The starting design is an antibody Fv that sits against a strand of bacterial large ribosomal subunit protein uL13, reaching a neighbouring helix and the C-terminal loop. All structures and changes in binding here come from computation, not measurement.

Target: MVKTAGILRVWHLLDCKEQTLGRLSTQIATLLIGKGKVDYTPHMDMGDFVVIINAKDIALTGNKLLDKQYSRHSGHPGGFRQESAGRLMERDPRKVIENAVRGMLPKNKLQDPRMSRLKVYQGKDHPHGEI

Starting design: VH: EVKLVESGGDLVKPGGSLKLSCAASGFDFDGYALSWVRQTPDKRLEWVATIRAFGTGTYYPDSVKGRFTISRDNAKNTLYLQMSSLKSEDTAMYYCARFVMIADEEEHYWGQGTTVTVSS VL: DIELTQSPSSLTVTAGEKVTMSCKSSQSIKPNEFGNINLTWYQQKPGQPPKLLIYWVSNRASGVPDRFTGSGSGRDFTLTISSVQAEDLAVYYCQNRRDGRTTFGAGTKLELK

Backbone model:
């Protein structure tokens, strides 16, 4: 059992250049869950930090990915919005990656902690130093 | 527990090619960046290549760019360095290394090295 | 790219003496969001690969004795050995990693009389 000595979380950096959304999102989810760790235990949050650079360069392949609808709500009456992944990609490529990864994570108490360790940046610059 | 073992070093003639391997164990290989660093006979350390997790980025200094290619086979937990157009100044001990930030620390691991000699 | 200049190139001292060596970067090395400056010291003994000694300027790696102290900021960094022991005979390198690239200093060789 991994206890107070603890869960050591590694910092990973992945670059979106020449990568497709589906493949990269699966790789990110694997790191956020921590399934590759020797002591992996499903009920514990054992995942790592993942930094993504050059999100603007991620490739969306296939019409289903481009046409995928993403919803948001402003919190006001009539504030519901829906847009394609293609349009979201033009507006905020970081959210495209975040949404894809969230959809690949188990929907349980650990989802929000896992997503909090995902750091996505449009270009190469980020504040985490050399990781 | 973490283990990096280089192999493939040899004597080659200028202009020749050589492929180095680094077998890795004791960690989840796919998710880690890995580097090649060489030590020349005068004991200087020189970084020669880095590949990011899953192969999502490669970096080289100008001295080897275009001649060396770093790659990884994640199914075999093996890092490679393909060297071509070798020159006498490429003579060195070649190390495989992992530099990673874990929690509030850095962990650095190096292999034992493999020797490449470029000579007529 | 950042260049690292180490001085002196070699030192010969008596056991028990205090030793100080310098690493100067061509550019200021800025801290990250956590305040960490990517400046590393390695110790390399004959026939061995480099061994991590100090990371982030001043943090000792696991198993490194208290006599090793790192300091500095900006462009100027120092490794100090408060009382040199026989096992400290080695070459010491500084290193910086930045934007996926890595730079090493030329090294400082430590010898005992």
């Amino acid at each position: 059992m991994v206890k107070t000595a603890g869960i050591l979380r590694v910092w990973h950096l992945l670059d979106c250049k020449e990568q497709t959304l589906g493949r990269l999102s699966t790789q990110i989810a694997t790191l956020l869950i921590g399934k590759g760790k020797v002591d992996y235990t499903p009920h514990m949050d054992m995942g790592d930090f993942v930094v993504i650079i050059n999100a603007k360069d991620i490739a969306l392949t296939g019409n289903k990915l481009l046409d995928k609808q993403y919803s948001r709500h402003s919190g006001h009456p009539g504030g519901f919005r829906q847009e394609s992944a293609g349009r979201l990609m033009e507006r905020d490529p970081r959210k495209v990656i975040e949404n894809a990864v969230r959809g690949m994570l188990p929907k349980n108490k650990l989802q929000d902690p896992r997503m909090s360790r995902l750091k996505v940046y449009q270009g190469k610059d980020h504040p985490h130093g050399e990781i | 527990e973490v283990k990096l073992v280089e192999s493939g070093g040899d004597l080659v003639k200028p202009g020749g090619s050589l492929k180095l391997s680094c077998a890795a164990s004791g960690f989840d290989f796919d998710g880690y960046a890995l580097s090649w660093v060489r030590q020349t006979p005068d004991k200087r350390l020189e970084w020669v290549a880095t590949i990011r997790a899953f192969g999502t980025g490669t970096y080289y200094p100008d001295s080897v760019k275009g001649r060396f290619t770093i790659s990884r086979d994640n199914a075999k937990n093996t890092l490679y360095l393909q060297m071509s157009s070798l020159k006498s100044e490429d003579t060195a001990m070649y190390y495989c290394a992992r530099f990673v930030m874990i929690a509030d620390e850095e962990e650095h691991y190096w292999g034992q090295g493999t020797t490449v000699t470029v000579s007529s | 790219d950042i260049e690292l200049t180490q001085s002196p190139s070699s030192l010969t001292v008596t056991a028990g003496e205090k030793v100080t060596m310098s690493c100067k970067s061509s550019q200021s090395i800025k801290p990250n969001e956590f305040g960490n400056i990517n400046l590393t010291w390695y110790q390399q003994k004959p026939g061995q690969p480099p061994k991590l000694l100090i990371y982030w300027v001043s943090n000792r790696a696991s198993g490194v004795p208290d006599r090793f102290t790192g300091s500095g900021s900006g462009r100027d960094f120092t490794l100090t050995i408060s009382s040199v022991q026989a096992e400290d005979l080695a070459v010491y390198y500084c290193q910086n990693r930045r934007d996926g690239r890595t730079t090493f200093g030329a090294g400082t060789k430590l010898e005992l009389k």

Numbering is sequential along each chain. H: and L: mark the binder's heavy and light chains; residues without a prefix are the target's.

In CDR-H3, H:M101 and H:A103 pair their backbones with those of W11 and R9. H:F54 rests against L14 and the helix residues Q27 and L31, H:R52 forms a salt bridge with E130, and the light chain meets the loop from P127 to E130.

Round 1 combines H:D28E, H:Y59T, L:E33D and L:R97K. Beforehand, H:D28 touches G36, H:Y59 grazes D15 and I53, L:E33 hydrogen-bonds to P127 and H128, and L:R97 lies against E130. Predicted binding is weaker. L:D33 keeps the P127 backbone bond but loses H128, probably for lack of reach. H:T59 has no steady partner, and L:D99 now sits near the like-charged E130, so several causes are possible.

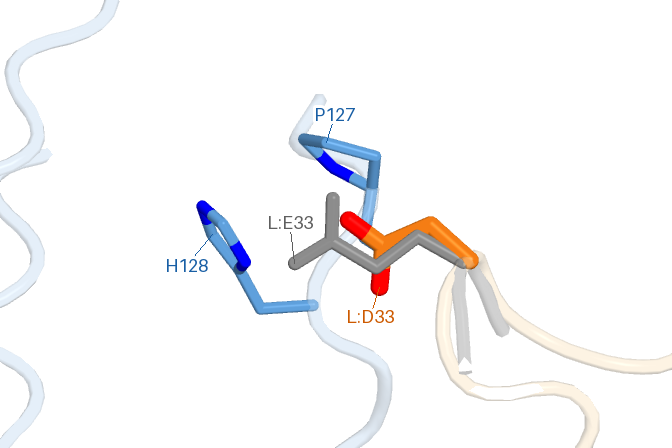
L:E33D beside P127 and H128, with the old side chain gray, the new one orange and target residues blue. Throughout, dashed lines are the polar contacts of just the one model drawn; the discussion ignores those that don't recur across predictions.

Round 2 tries H:G55R, at a glycine that skims Q19, and L:N32L, at an asparagine bonded to the H128 backbone. The pair lowers predicted binding. The arginine still only skims Q19, while L:L32 lies against G129 and E130, and L:E33 loses its P127 backbone bond. A leucine side chain cannot hydrogen-bond, which may change how this loop sits.

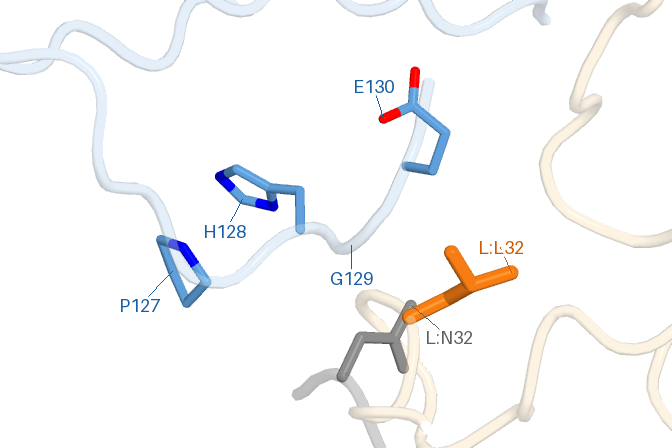
L:N32L with the target loop from P127 to E130.

Round 3 brings H:Y32F, H:F54Q, L:F34I and L:G100Y. H:Y32 covers V10 and H12, H:F54 the helix patch, and L:F34 W11, while the L:G100 backbone bonds to E130. Predicted binding is far weaker than at the start. The variant cannot be placed reliably, so lost nonpolar packing and crowding at the former glycine are only guesses.

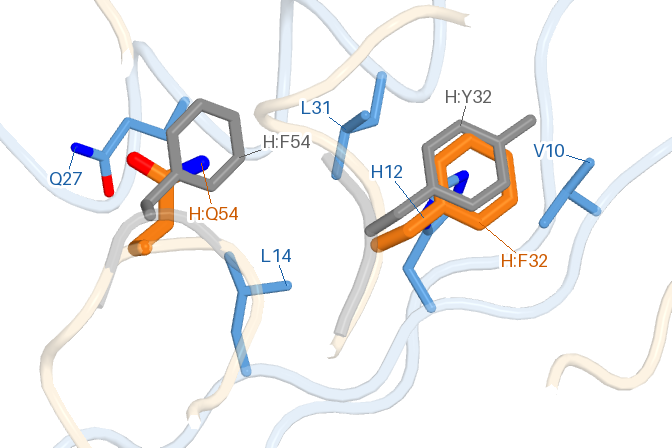
H:F54Q and H:Y32F laid onto the earlier pose, near V10, H12, L14, Q27 and L31.

Round 4 makes H:G31I, H:M101K and L:N32D. The glycine's backbone bonds to H12, the methionine contacts W11 and I131, and the asparagine bonds to H128. Predicted binding strengthens, making this the incumbent. H:I31 keeps its backbone bond and adds packing against H12 and L31. H:K101 stays paired with W11 and bonds to the H128 backbone, which L:D32 leaves for G129. The added nonpolar surface and the lysine's bond plausibly outweigh packing lost at G36 and between L:F34 and W11, though no mutation is isolated.

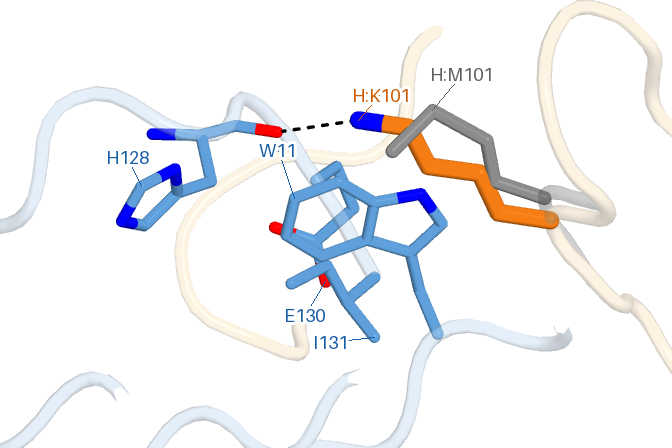
H:M101K among W11, H128, E130 and I131.

Round 5 introduces H:I31F, where isoleucine meets H12 and L31, and L:G100F, where the backbone bonds to E130. Predicted binding drops sharply, and no trustworthy pose emerges. Both variants with an aromatic at L:100 fare badly, suggesting limited room, although the ring at H:31 could also be too bulky.

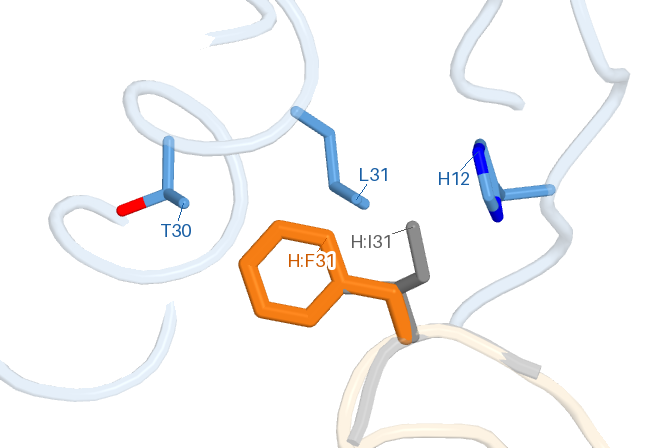
H:I31F laid onto the earlier pose, beside H12, T30 and L31.

Round 6 pairs H:Y32H with H:F54I. In the incumbent, the tyrosine touches V10 and the phenylalanine Q27 and L31. The result is much weaker predicted binding, with a placement too uncertain to read. Branched isoleucine may cover the helix less well than a flat ring, but the histidine could share the blame.

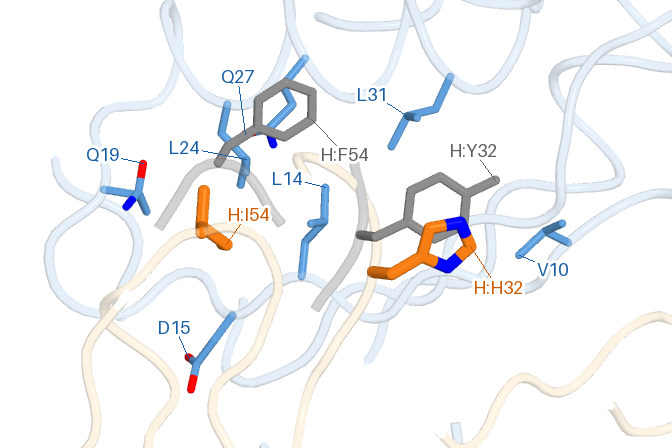
H:F54I and H:Y32H, with target residues including V10, L14, Q27 and L31.

Round 7 tests H:F54L at the helix, plus L:D99R and L:G100R. Both light-chain residues bond to E130 through their backbones, and the incumbent's L:D99 also forms a salt bridge with K124. Binding is predicted to be far weaker. There is no dependable pose, but reversing the charge beside K124, enlarging the glycine and removing the ring are all plausible costs.

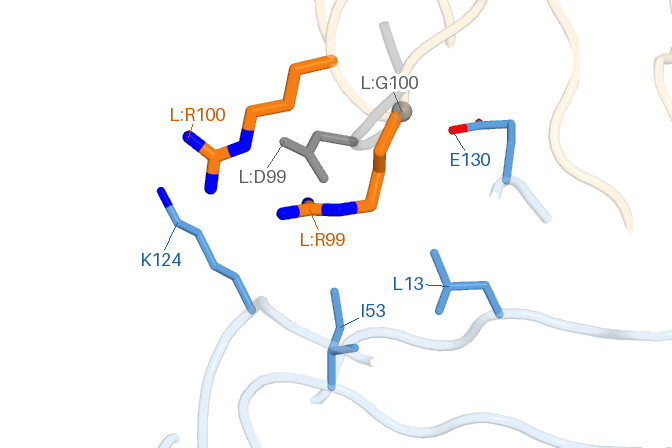
L:D99R and L:G100R near L13, I53, K124 and E130.

Round 8 consists of H:R52W and L:R98K. H:R52 touches L13, pairs with E130 and bonds to the I131 backbone; L:R98 only brushes E130. Predicted binding falls steeply, leaving the new contacts unresolved. The broad, rigid indole may not fit where a flexible side chain does.

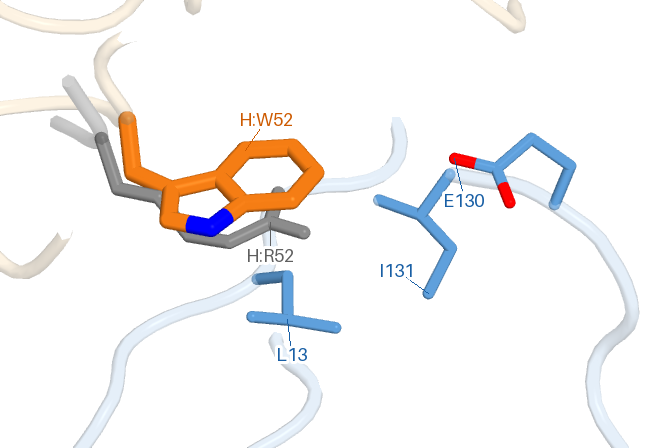
H:R52W beside L13, E130 and I131.

Round 9 applies H:D28Y, H:Y32I and H:I102D. The old residues respectively graze G36, touch V10, and lie across L8 and V10. This variant has weaker predicted binding than the incumbent. H:Y28 settles against G36, but H:I32 loses steady contact, H:D102 keeps only L8, and L:D32 leaves G129. Placing a carboxylate beside nonpolar side chains may be part of the cost.

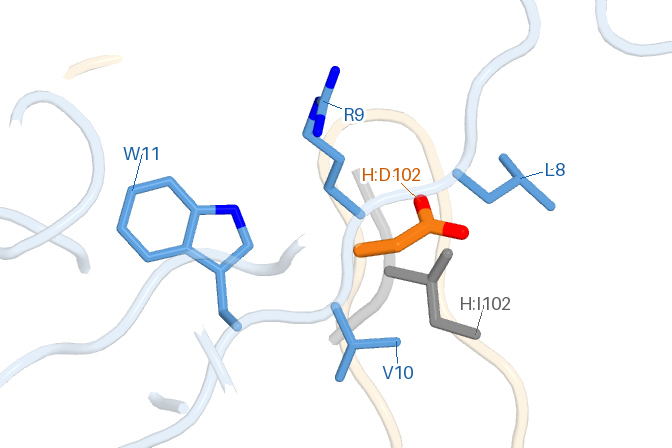
H:I102D along L8, R9, V10 and W11.

Round 10 combines H:F54Y, at Q27 and L31, with L:D32L, at G129. A large loss in predicted binding follows. Both positions keep their partners, and the tyrosine adds L14, but the L:E33 backbone bond to P127 and the L:D99 salt bridge to K124 disappear. That backbone bond also goes in round 2, which points to the leucine, yet the contacts do not readily explain so large a drop.

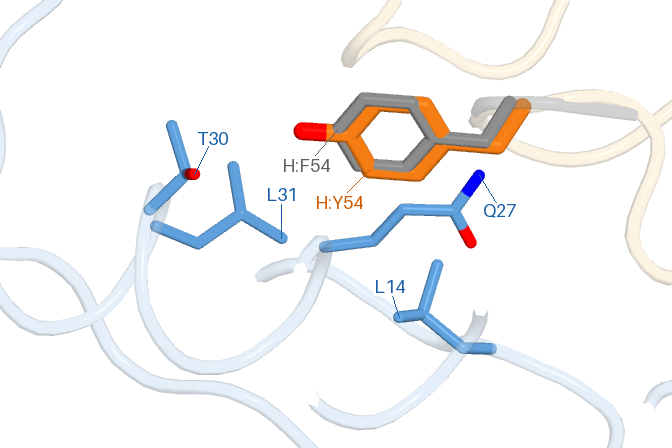
H:F54Y against L14, Q27, T30 and L31.

Round 11 makes the single mutation L:N38S, at a residue in marginal contact with E130. Predicted binding is essentially unchanged, and the incumbent stays. Serine is just as peripheral, so either small polar side chain seems acceptable.

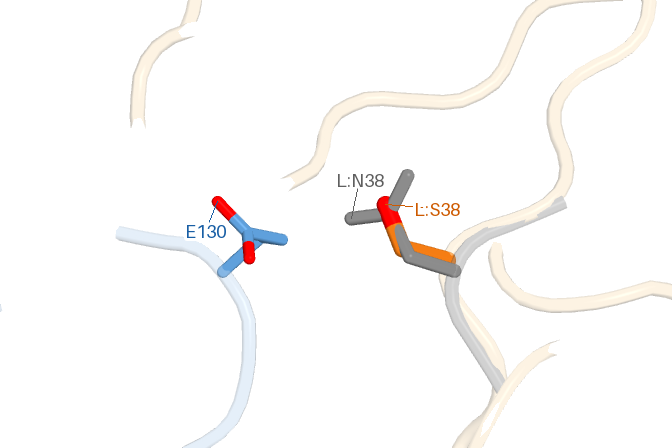
L:N38S next to E130.

Round 12 tests H:D28T alone, where the aspartate hardly reaches G36. Predicted binding is stronger, and the mutation is kept. Threonine hydrogen-bonds to the G36 backbone. Its hydroxyl can donate a hydrogen bond, as a charged carboxylate cannot, which likely explains the gain.

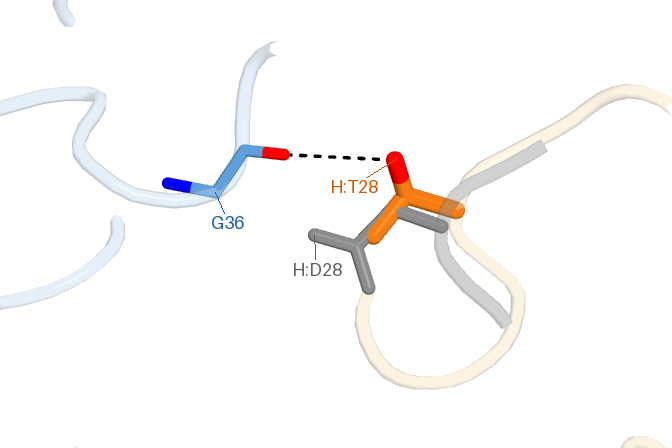
H:D28T next to G36.

Round 13 introduces H:I31L and H:R52L. The isoleucine contacts H12 and L31; the arginine holds L13, E130 and I131. Predicted binding strengthens, and both leucines carry forward. H:L31 retains the H12 backbone bond and nestles against L31 and G36. H:L52 gives up the salt bridge and the I131 bond to lie on L13 and L14, suggesting that a medium aliphatic side chain suits this strand. The light chain adjusts too: L:E33 gains packing with H128, L:N38 with E130 and L:D99 with L13, while packing at P127 and G129 and the L:D99 bond to E130 go. Neither leucine can be credited alone.

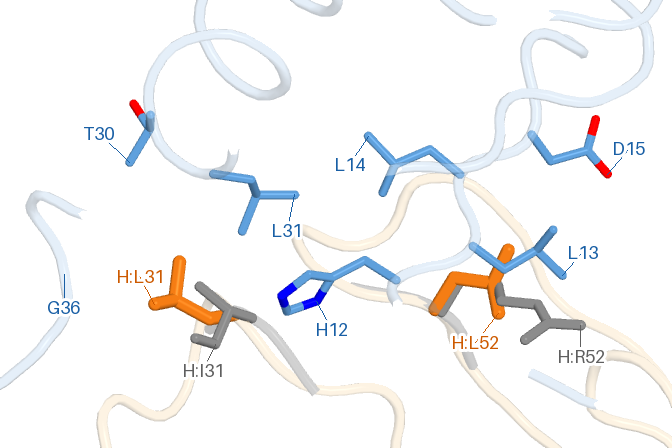
H:I31L and H:R52L, with target residues including H12, L13, L14, L31 and G36.

Round 14 groups H:D30E, H:L34M, H:I102G and L:N38S. The first two sites have no stable target contact, H:I102 covers L8 and V10, and L:N38 now touches E130. Stronger predicted binding makes this the new incumbent. H:E30 and H:M34 remain off the target, L:S38 keeps E130, and H:G102 merely brushes R9 to W11. H:Y32 shifts from V10 to H12, and L:E33 loses its P127 backbone bond, which is evidently dispensable here. The contacts do not explain the gain; glycine might let CDR-H3 relax.

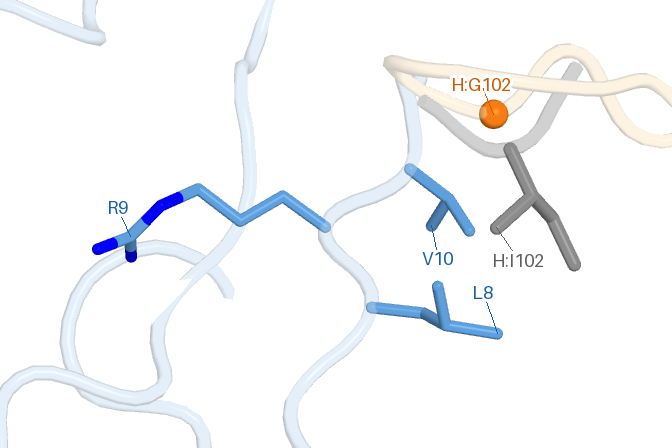
H:I102G alongside L8, R9 and V10.

Round 15 tries H:F54D, H:K101I and H:D104Y. H:F54 rests on Q27 and L31, H:K101 engages W11, H128 and I131, and H:D104 has no regular partner. Predicted binding is much weaker, with no reliable pose. A charge against L31 and the loss of lysine's bond to H128 are likely liabilities.

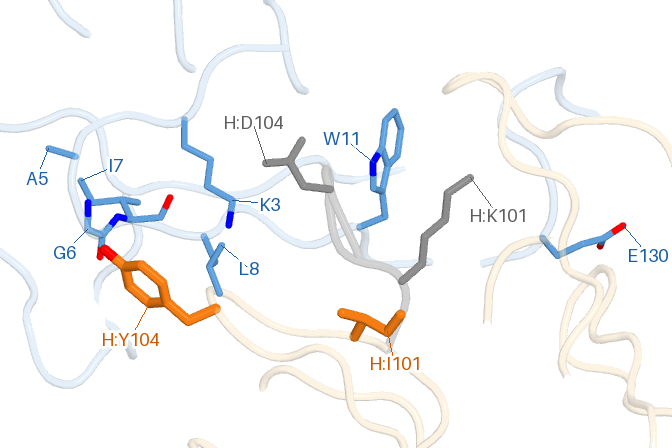
H:K101I and H:D104Y laid onto the earlier pose, with target residues including I7, L8, W11 and E130.

The best design is the round 14 incumbent, with a confidently modelled interface and far stronger predicted binding than the start. It carries H:D28T, H:D30E, H:G31L, H:L34M, H:R52L, H:M101K, H:I102G, L:N32D and L:N38S.

Final design: VH: EVKLVESGGDLVKPGGSLKLSCAASGFTFELYAMSWVRQTPDKRLEWVATILAFGTGTYYPDSVKGRFTISRDNAKNTLYLQMSSLKSEDTAMYYCARFVKGADEEEHYWGQGTTVTVSS VL: DIELTQSPSSLTVTAGEKVTMSCKSSQSIKPDEFGNISLTWYQQKPGQPPKLLIYWVSNRASGVPDRFTGSGSGRDFTLTISSVQAEDLAVYYCQNRRDGRTTFGAGTKLELK

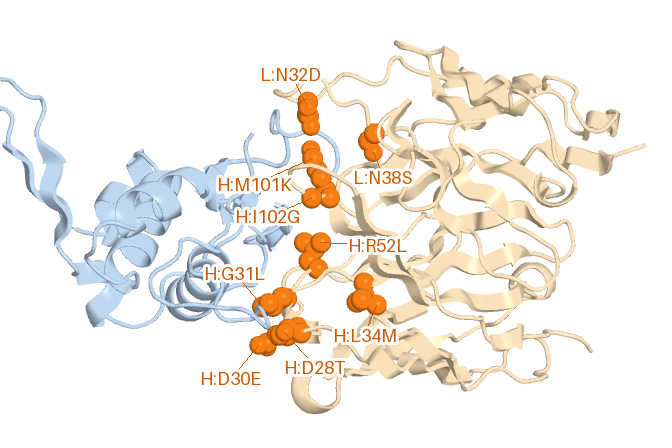
The whole final complex, with the target pale blue, the binder pale orange and side chains that differ from the start as orange spheres.

The predictions favor a binder anchored by backbone hydrogen bonds, from H:101 to W11, H:103 to R9 and H:31 to H12. Around these, they favor medium aliphatic side chains at H:31 and H:52, facing L31 and the L13–L14 stretch, and phenylalanine at H:54 against the helix. Every variant replacing H:F54 or H:Y32 has weaker predicted binding, though always alongside other mutations.

At the edges, the favored side chains donate hydrogen bonds to the target's backbone: threonine at H:28 for G36, the only gain isolated to one mutation, and lysine at H:101 for H128. The light chain holds the C-terminal loop, with L:D32 and L:E33 at H128, L:D99 at H126 and L:G100 paired with I131. Neither a salt bridge from H:52 nor a side chain at H:102 appears necessary. With the caution that combined mutations require, the predictions argue against bulk at L:100, large rings at H:31 and H:52, leucine at L:32, arginine at L:99 and aspartate at H:102.